Scientist: An arginine in a loop near the chain's end stands out on our target, the UPF0102 protein GCM10011342_25150 from Alphaproteobacteria. The target sequence is MPARLTRQQAERRGRLAESIAALLLRLKGYRILAMRYKARGGEVDIVASRAGILVFVEVKARASHEAGITAVTAQARQRIAVAAERFISHKRLHPVPACRYDLITVRHLTPRHHKNAWRAGD

The starting antibody Fv is VH: QVQLVQSGAELKKPGSSVKVSCKASGYTSTNPNINWVKQAPGQGLEWIGRIRFFTDFAHYNQDFKDKATLTVDKSTNTAYMELSSLRSEDTAVYYCARSKKGTPGDWGQGTLVTVSS VL: DIQMTQSPSTLSASVGDRVTITCKASENILNYLSWYQQKPGKAPKLLIYGASKLQTGVPSRFSGSGSGTDFTLTISSLQPDDFATYYCGQNFFTPETFGQGTKVEVK

The two are predicted to dock like this:
């Protein structure tokens, strides 16, 4: 088993992974609208946009990209969906933009972008 | 099994309003999205909007923003759609539908609203 | 608004036939497409979500395929219960929109 991280080390690893993910998104032409967005009943790591599509991105740093993919639970997906609805409401986005849910997995500082990784309610 | 039971048929005069109810029975998720869909006689389906119970936030089809108002009552697990300033073209069956997998999945039985002078 | 165009509008078929209905979106909707069945006087029933995923309780003779703009509903062997009107619907863009419907009727 890989060595287990302390709580502080795990937090720093997550923040680094989110920074790497944000950089990847910027390099791919996304505009970052929010980081670590929290709202009542939900949260999401990154809110971004490109070509009129609003993208809610979860970031998972794991020993493998496959482990990162399985780390996004149905419960987490529901909380991300709630965060998305509150973001749209809070920002008064009219008309309501098309929304996509992406996953970025990070293995040893190497990001992989999984577009449309799930749909709301999946 | 979730079942959506809608209020009964309504006969209304032009210029009046109507409030259609949609009550969830059985197992209800903690925060469902309820869609409202119009079907005029002999015609297809037209999405009016949706509302999530927990956030009380509604998304509207722009064609209905001045016609329909969506609300919820969390204490009774009931969603409401109010149609204002009724006209003959508002005559239709109105469905509520709980989202499943991000799409209208569990549908109520429909409520016929007839507007005639 | 995204226009959803179904083909054909009406289709005559016999029990046992393979039935294919197509749905074309005016813009790329990824896999955000659903198929519904509706019988006279009844509410629509969800058959397929996510373009290809079978809703629980729907017979396996129903299948969906496609992504982007072109989608297909297939009934592998038509049964008497399958004579109905079928709608596609997209939920990627707001407002959500439906196709005009395809009536499957007895030949």
């Amino acid at each position: 088993m890989p060595a287990r991280l302390t709580r502080q080390q795990a937090e720093r690893r997550g923040r680094l992974a989110e920074s790497i993910a944000a950089l990847l998104l910027r390099l791919k032409g996304y505009r970052i609208l929010a980081m670590r967005y929290k709202a009542r009943g939900g949260e999401v790591d990154i809110v971004a946009s490109r070509a009129g599509i609003l993208v809610f991105v979860e970031v998972k740093a794991r020993a493998s990209h496959e482990a990162g993919i399985t780390a996004v639970t149905a419960q987490a997906r529901q909380r991300i969906a709630v965060a998305a609805e509150r973001f749209i409401s809070h920002k008064r986005l009219h008309p309501v933009p098309a929304c996509r849910y992406d996953l970025i997995t990070v293995r040893h500082l190497t990001p992989r972008h999984h577009k449309n990784a799930w749909r709301a309610g999946d | 099994q979730v079942q959506l039971v809608q209020s009964g048929a309504e006969l209304k005069k032009p210029g009046s309003s109507v409030k259609v109810s949609c009550k969830a029975s059985g197992y209800t998720s903690t925060n469902p999205n309820i869609n409202w869909v119009k079907q005029a006689p002999g015609q297809g389906l037209e999405w009016i909007g949706r509302i999530r119970f927990f956030t009380d936030f509604a998304h509207y089809n722009q064609d209905f923003k001045d016609k329909a108002t969506l609300t919820v009552d969390k204490s009774t697990n009931t969603a409401y759609m109010e149609l204002s300033s009724l006209r003959s073209e508002d005559t239709a069956v109105y469905y509520c539908a709980r989202s499943k997998k991000g799409t209208p999945g569990d549908w109520g039985q429909g409520t016929l609203v007839t507007v005639s002078s | 608004d995204i226009q959803m165009t179904q083909s054909p509008s009406t289709l005559s078929a016999s029990v046992g036939d393979r039935v294919t209905i197509t749905c074309k979106a005016s813009e790329n909707i990824l896999n955000y497409l659903s198929w519904y069945q509706q019988k006279p006087g009844k509410a629509p029933k969800l058959l397929i979500y996510g373009a290809s995923k079978l809703q629980t309780g729907v017979p396996s003779r129903f299948s969906g395929s496609g992504s982007g703009t072109d989608f297909t509903l297939t009934i592998s062997s038509l049964q008497p219960d399958d004579f109905a009107t079928y709608y596609c619907g997209q939920n990627f863009f707001t407002p959500e929109t439906f196709g005009q419907g395809t009536k499957v009727e007895v030949k």

Colleague: That is Arg119, numbering each chain sequentially. Antibody residues are marked heavy or light; the rest are the target's. All structures and outcomes here are computed, not measured.

Scientist: Is the light Leu30 to Tyr variant predicted to bind less well than the start?

Colleague: No, better, and it becomes the running best. Leucine only lies against Arg100; tyrosine also hydrogen-bonds to it and reaches Asn116. A ring with a hydroxyl probably suits these polar neighbours, although hydrogen bonds elsewhere are lost.

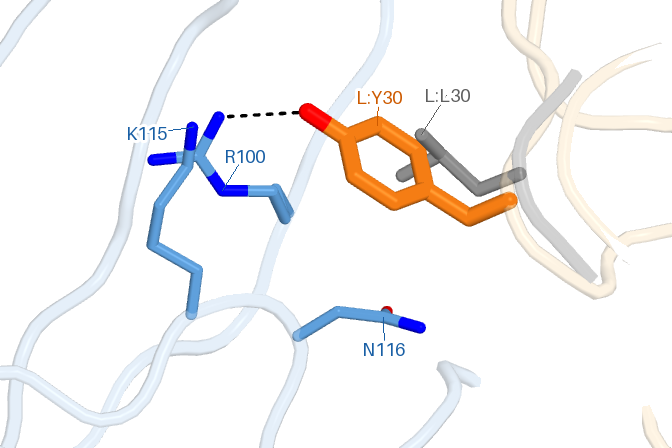
Light Leu30 to Tyr near Arg100 and Asn116, with the old side chain gray, the new orange and the target blue. Only one of the repeated predictions is pictured each time, with dashes for its possible hydrogen bonds; only those that persist from model to model count as bonds in the text.

Scientist: In what direction, if any, would light Pro95 to Asp move predicted binding?

Colleague: Sharply downward, with no reliable placement on the target. The proline makes no lasting contact, so its rigidity may shape the loop.

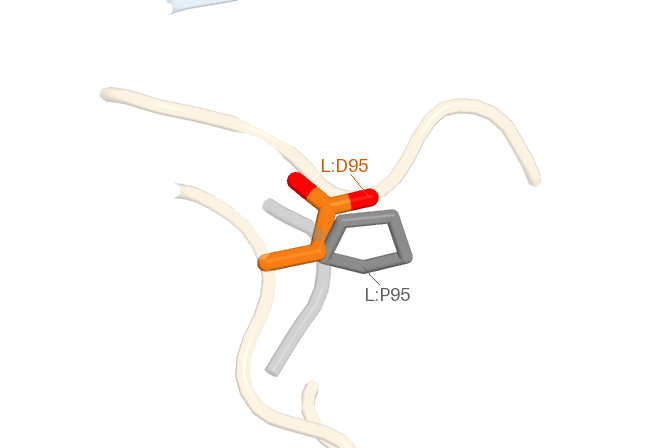
Light Pro95 to Asp, with no target residue close enough to draw.

Scientist: Does heavy Phe54 to Glu push predicted affinity up or down?

Colleague: Down. Glutamate meets Val82, where phenylalanine had no stable partner, but light Tyr30 loses Arg100 and light Asn31 its hydrogen bond to Asn116. Those losses may outweigh the gain.

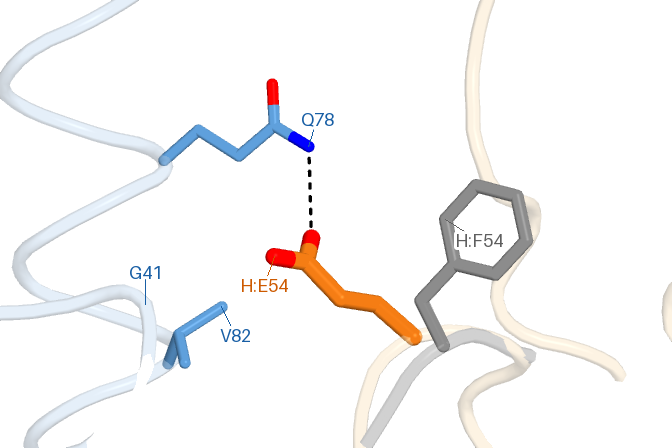
Heavy Phe54 to Glu near Gln78 and Val82.

Scientist: Do light Tyr30 to Phe, Tyr32 to Val and Gly50 to Asp together weaken predicted binding?

Colleague: Yes. The antibody shifts and light Asp50 forms a salt bridge with Arg119, but light Phe30 loses the tyrosine's contacts. Light Val32 still meets Arg119, without the old hydrogen bond to Ala120's backbone. No single swap can be blamed.

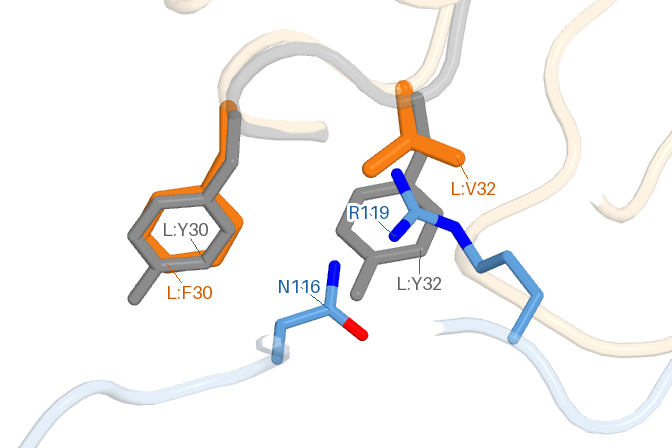
Light Tyr32 to Val and Tyr30 to Phe near Asn116 and Arg119.

Scientist: Which way would heavy Phe57 to Trp move predicted binding?

Colleague: Far downward. Phenylalanine rests on Ile88 and Ser89 of a helix, whereas the tryptophan variant finds no convincing position. The larger ring may not fit.

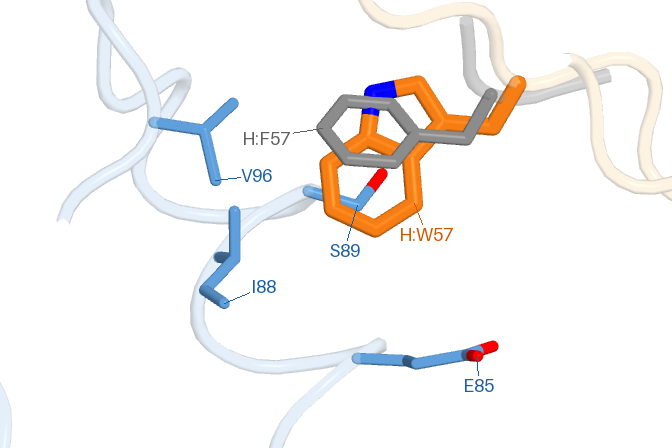
Heavy Phe57 to Trp near Ile88 and Ser89.

Scientist: What is your view of light Tyr30 to Trp: predicted affinity up or down?

Colleague: Down. Tryptophan only grazes Arg100 and Lys115, giving up tyrosine's hydrogen bond and close packing. Being aromatic seems insufficient here.

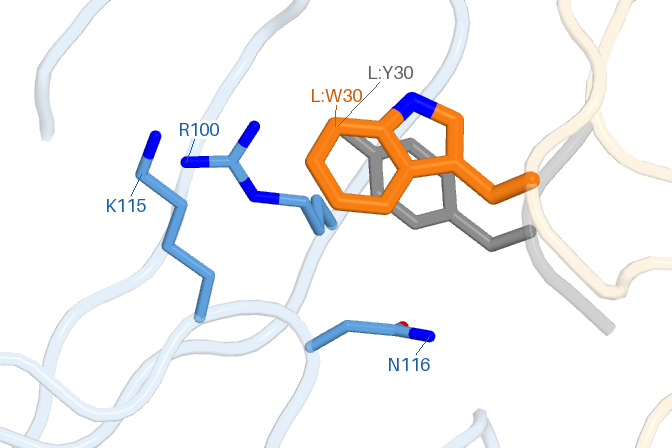
Light Tyr30 to Trp near Arg100, Lys115 and Asn116.

Scientist: Is a variant with heavy Ser29 to Phe, light Tyr32 to Phe and light Asn91 to Lys expected to bind less well?

Colleague: Yes, and it docks differently. Light Phe32 leaves Arg119 and Ala120 for Arg77. Heavy position 29 still lacks a firm contact, and light position 91 still just brushes Arg119. The missing hydroxyl may matter, but it isn't isolated.

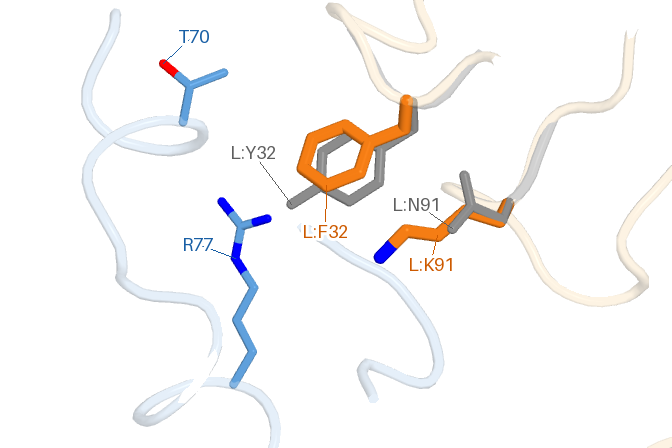
Light Tyr32 to Phe and Asn91 to Lys, with Thr70 and Arg77.

Scientist: Where would heavy Phe57 to Trp, light Asn31 to Trp and light Phe92 to Val take predicted binding?

Colleague: Steeply downward, with no trustworthy arrangement. Light Asn31 had hydrogen-bonded to Asn116, and light Phe92 had covered Ile53 and Ala98 through Arg100. Heavy Trp57 does similar damage alone, so the others are hard to judge.

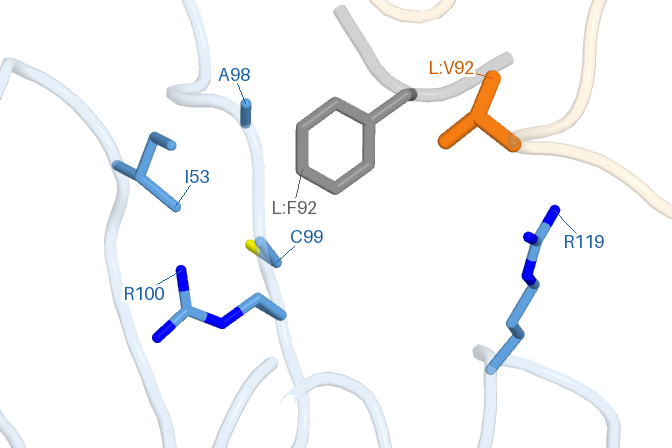
Light Phe92 to Val near Ile53, Ala98, Cys99 and Arg100.

Scientist: Do heavy Asn33 to Ser, light Asn31 to Lys and light Tyr32 to Phe raise or lower predicted affinity?

Colleague: They lower it greatly. The antibody slides, and heavy position 33 trades a faint touch on Glu85 for one on Asp122. Light Lys31 loses Asn116 and Arg119, perhaps repelled by the arginine, while light Phe32 keeps Arg119 but lacks the hydrogen bond to Ala120.

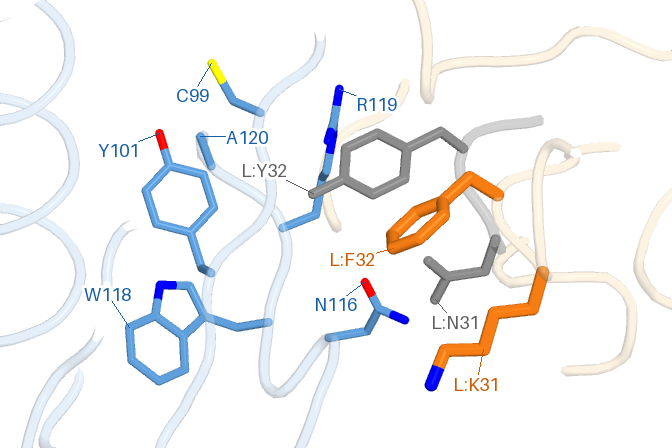
Light Tyr32 to Phe and Asn31 to Lys near Asn116 and Arg119.

Scientist: Is light Tyr32 to Pro predicted to bind less well than the running best?

Colleague: Yes. Proline still meets Arg119 but cannot donate the hydrogen bond to Ala120. The antibody moves and light Tyr30 leaves Arg100, suggesting light Tyr32 helps position its neighbours.

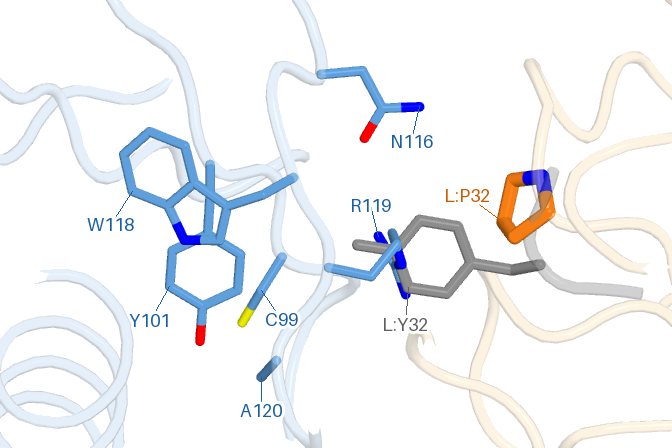
Light Tyr32 to Pro near Arg119 and Ala120.

Scientist: And in what direction would light Tyr32 to Lys move predicted binding?

Colleague: A long way down. Lysine lies against Asn116 and Arg119, but the Ala120 bond goes, as do light Tyr30's contacts. Placing a positive charge beside Arg119 probably adds to the cost.

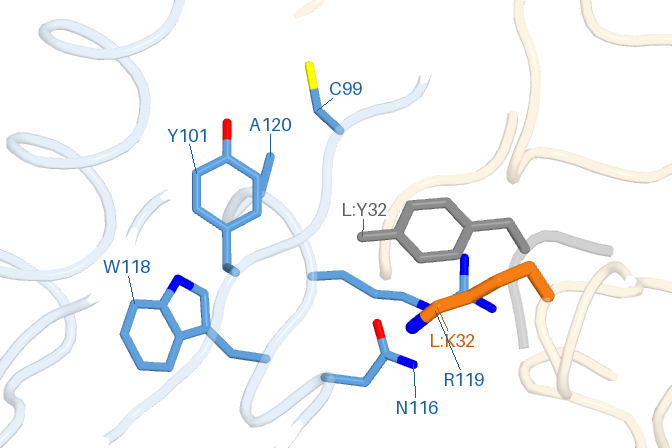
Light Tyr32 to Lys near Asn116, Arg119 and Ala120.

Scientist: I'd welcome your opinion on heavy Arg52 to Ala: predicted affinity up or down?

Colleague: Far down, with no dependable docking. Arginine lies along Glu85 and forms a salt bridge with it. Alanine has neither the reach nor the charge, so this pair looks like an anchor.

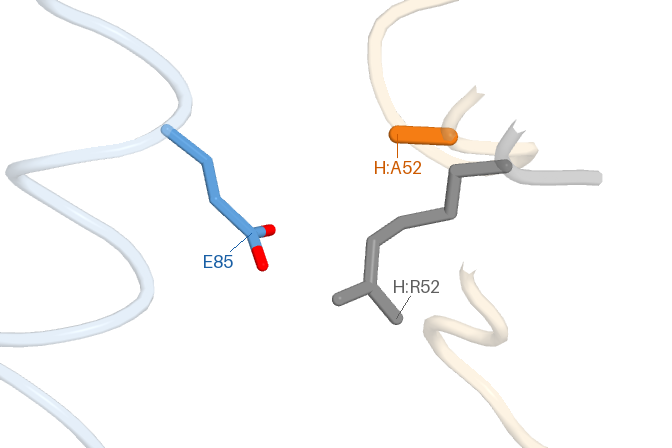
Heavy Arg52 to Ala beside Glu85.

Scientist: Should light Tyr30 to Phe, Asn91 to Ser and Phe92 to Val weaken predicted binding?

Colleague: Yes, severely, leaving no credible placement. The variant removes the hydroxyl facing Arg100, shortens a residue skimming Arg119 and shrinks the cover over Ile53 and Ala98. Their separate effects are unknown.

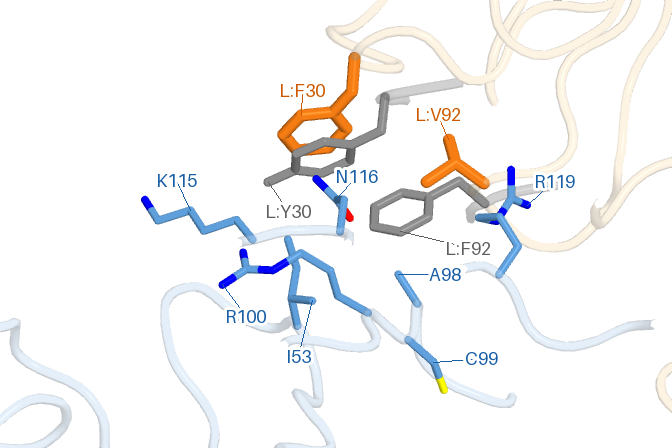
Light Phe92 to Val and Tyr30 to Phe near Ile53, Ala98 and Arg100.

Scientist: Which way does predicted binding go with heavy His59 to Val, light Tyr30 to Leu and light Asn31 to Trp?

Colleague: Strongly downward. The antibody shifts, heavy Val59 loses histidine's contact with Val96, and both light replacements merely skim Asn116. Giving up their hydrogen bonds to Arg100 and Asn116 plausibly contributes.

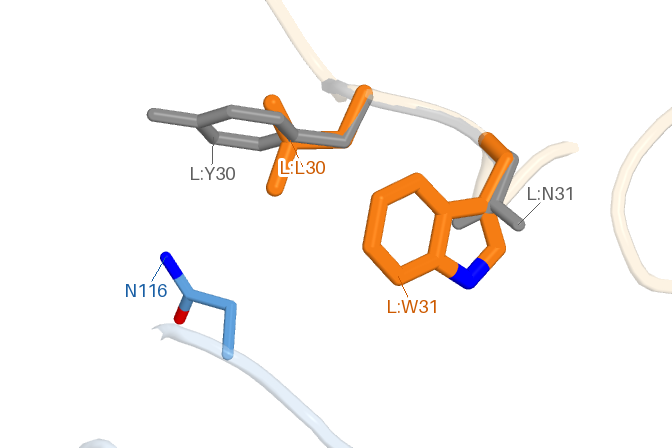
Light Tyr30 to Leu and Asn31 to Trp near Asn116.

Scientist: Do heavy Asn33 to Leu, heavy Phe54 to Glu and light Phe92 to Ala push predicted affinity up or down?

Colleague: Up, so all three are kept. The antibody resettles: heavy Glu54 meets Val82, and heavy Thr55 hydrogen-bonds to Glu85. Heavy position 33 now grazes Ala120 and Gly121 instead of Glu85, while light Ala92 abandons the Ile53 patch, just brushing Asn116 and Arg119. Heavy Arg50 also nears the like-charged Arg119, so the contacts don't fully explain the gain. Heavy Glu54 alone fares worse, so credit belongs to the combination.

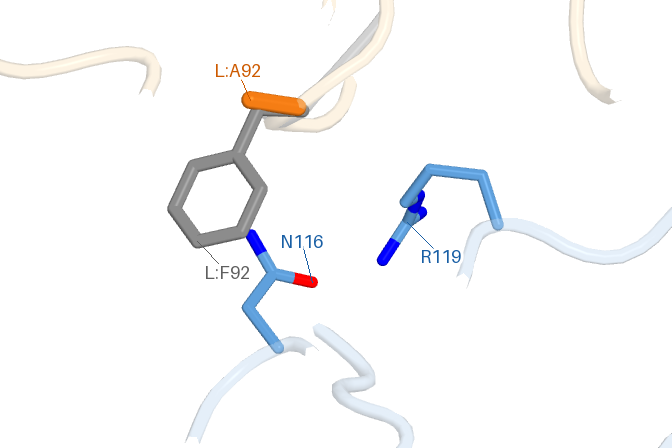
Light Phe92 to Ala near Asn116 and Arg119.

Scientist: Which design is best overall?

Colleague: That one, with light Tyr30 and Ala92 and heavy Leu33 and Glu54. It is predicted to bind far better than the start, with moderate confidence in its interface. Its sequence is VH: QVQLVQSGAELKKPGSSVKVSCKASGYTSTNPLINWVKQAPGQGLEWIGRIRFETDFAHYNQDFKDKATLTVDKSTNTAYMELSSLRSEDTAVYYCARSKKGTPGDWGQGTLVTVSS VL: DIQMTQSPSTLSASVGDRVTITCKASENIYNYLSWYQQKPGKAPKLLIYGASKLQTGVPSRFSGSGSGTDFTLTISSLQPDDFATYYCGQNAFTPETFGQGTKVEVK

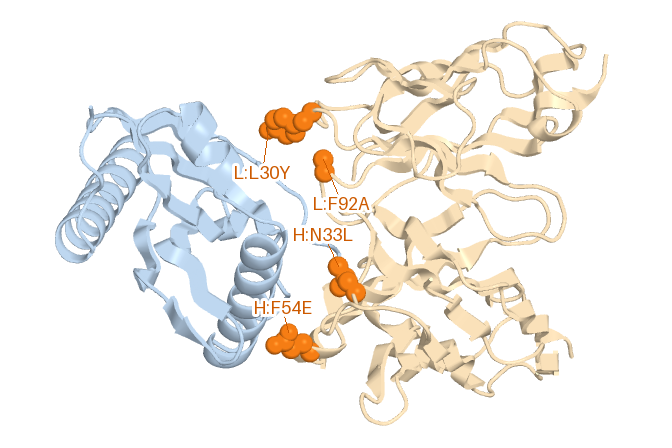
The final complex, target pale blue and antibody pale orange, with changed side chains as orange spheres.

Scientist: What does this target want from a binder?

Colleague: The predictions favor gripping both the helix and the tail. On the helix, they favor positive heavy Arg52 against Glu85, a hydroxyl from heavy Thr55, and a ring of phenylalanine's size at heavy 57, over Ile88 and nearby Val96.

At the tail, they favor light Tyr32, which in the final model packs against Arg119 and hydrogen-bonds to the backbone of Asn116 through Trp118. Light Tyr30 rests on Asn116, and heavy Arg98 forms a salt bridge with Asp122.

They disfavor lysine or proline at light 32, tryptophan at heavy 57 or light 30, alanine at heavy 52 and aspartate in place of light Pro95.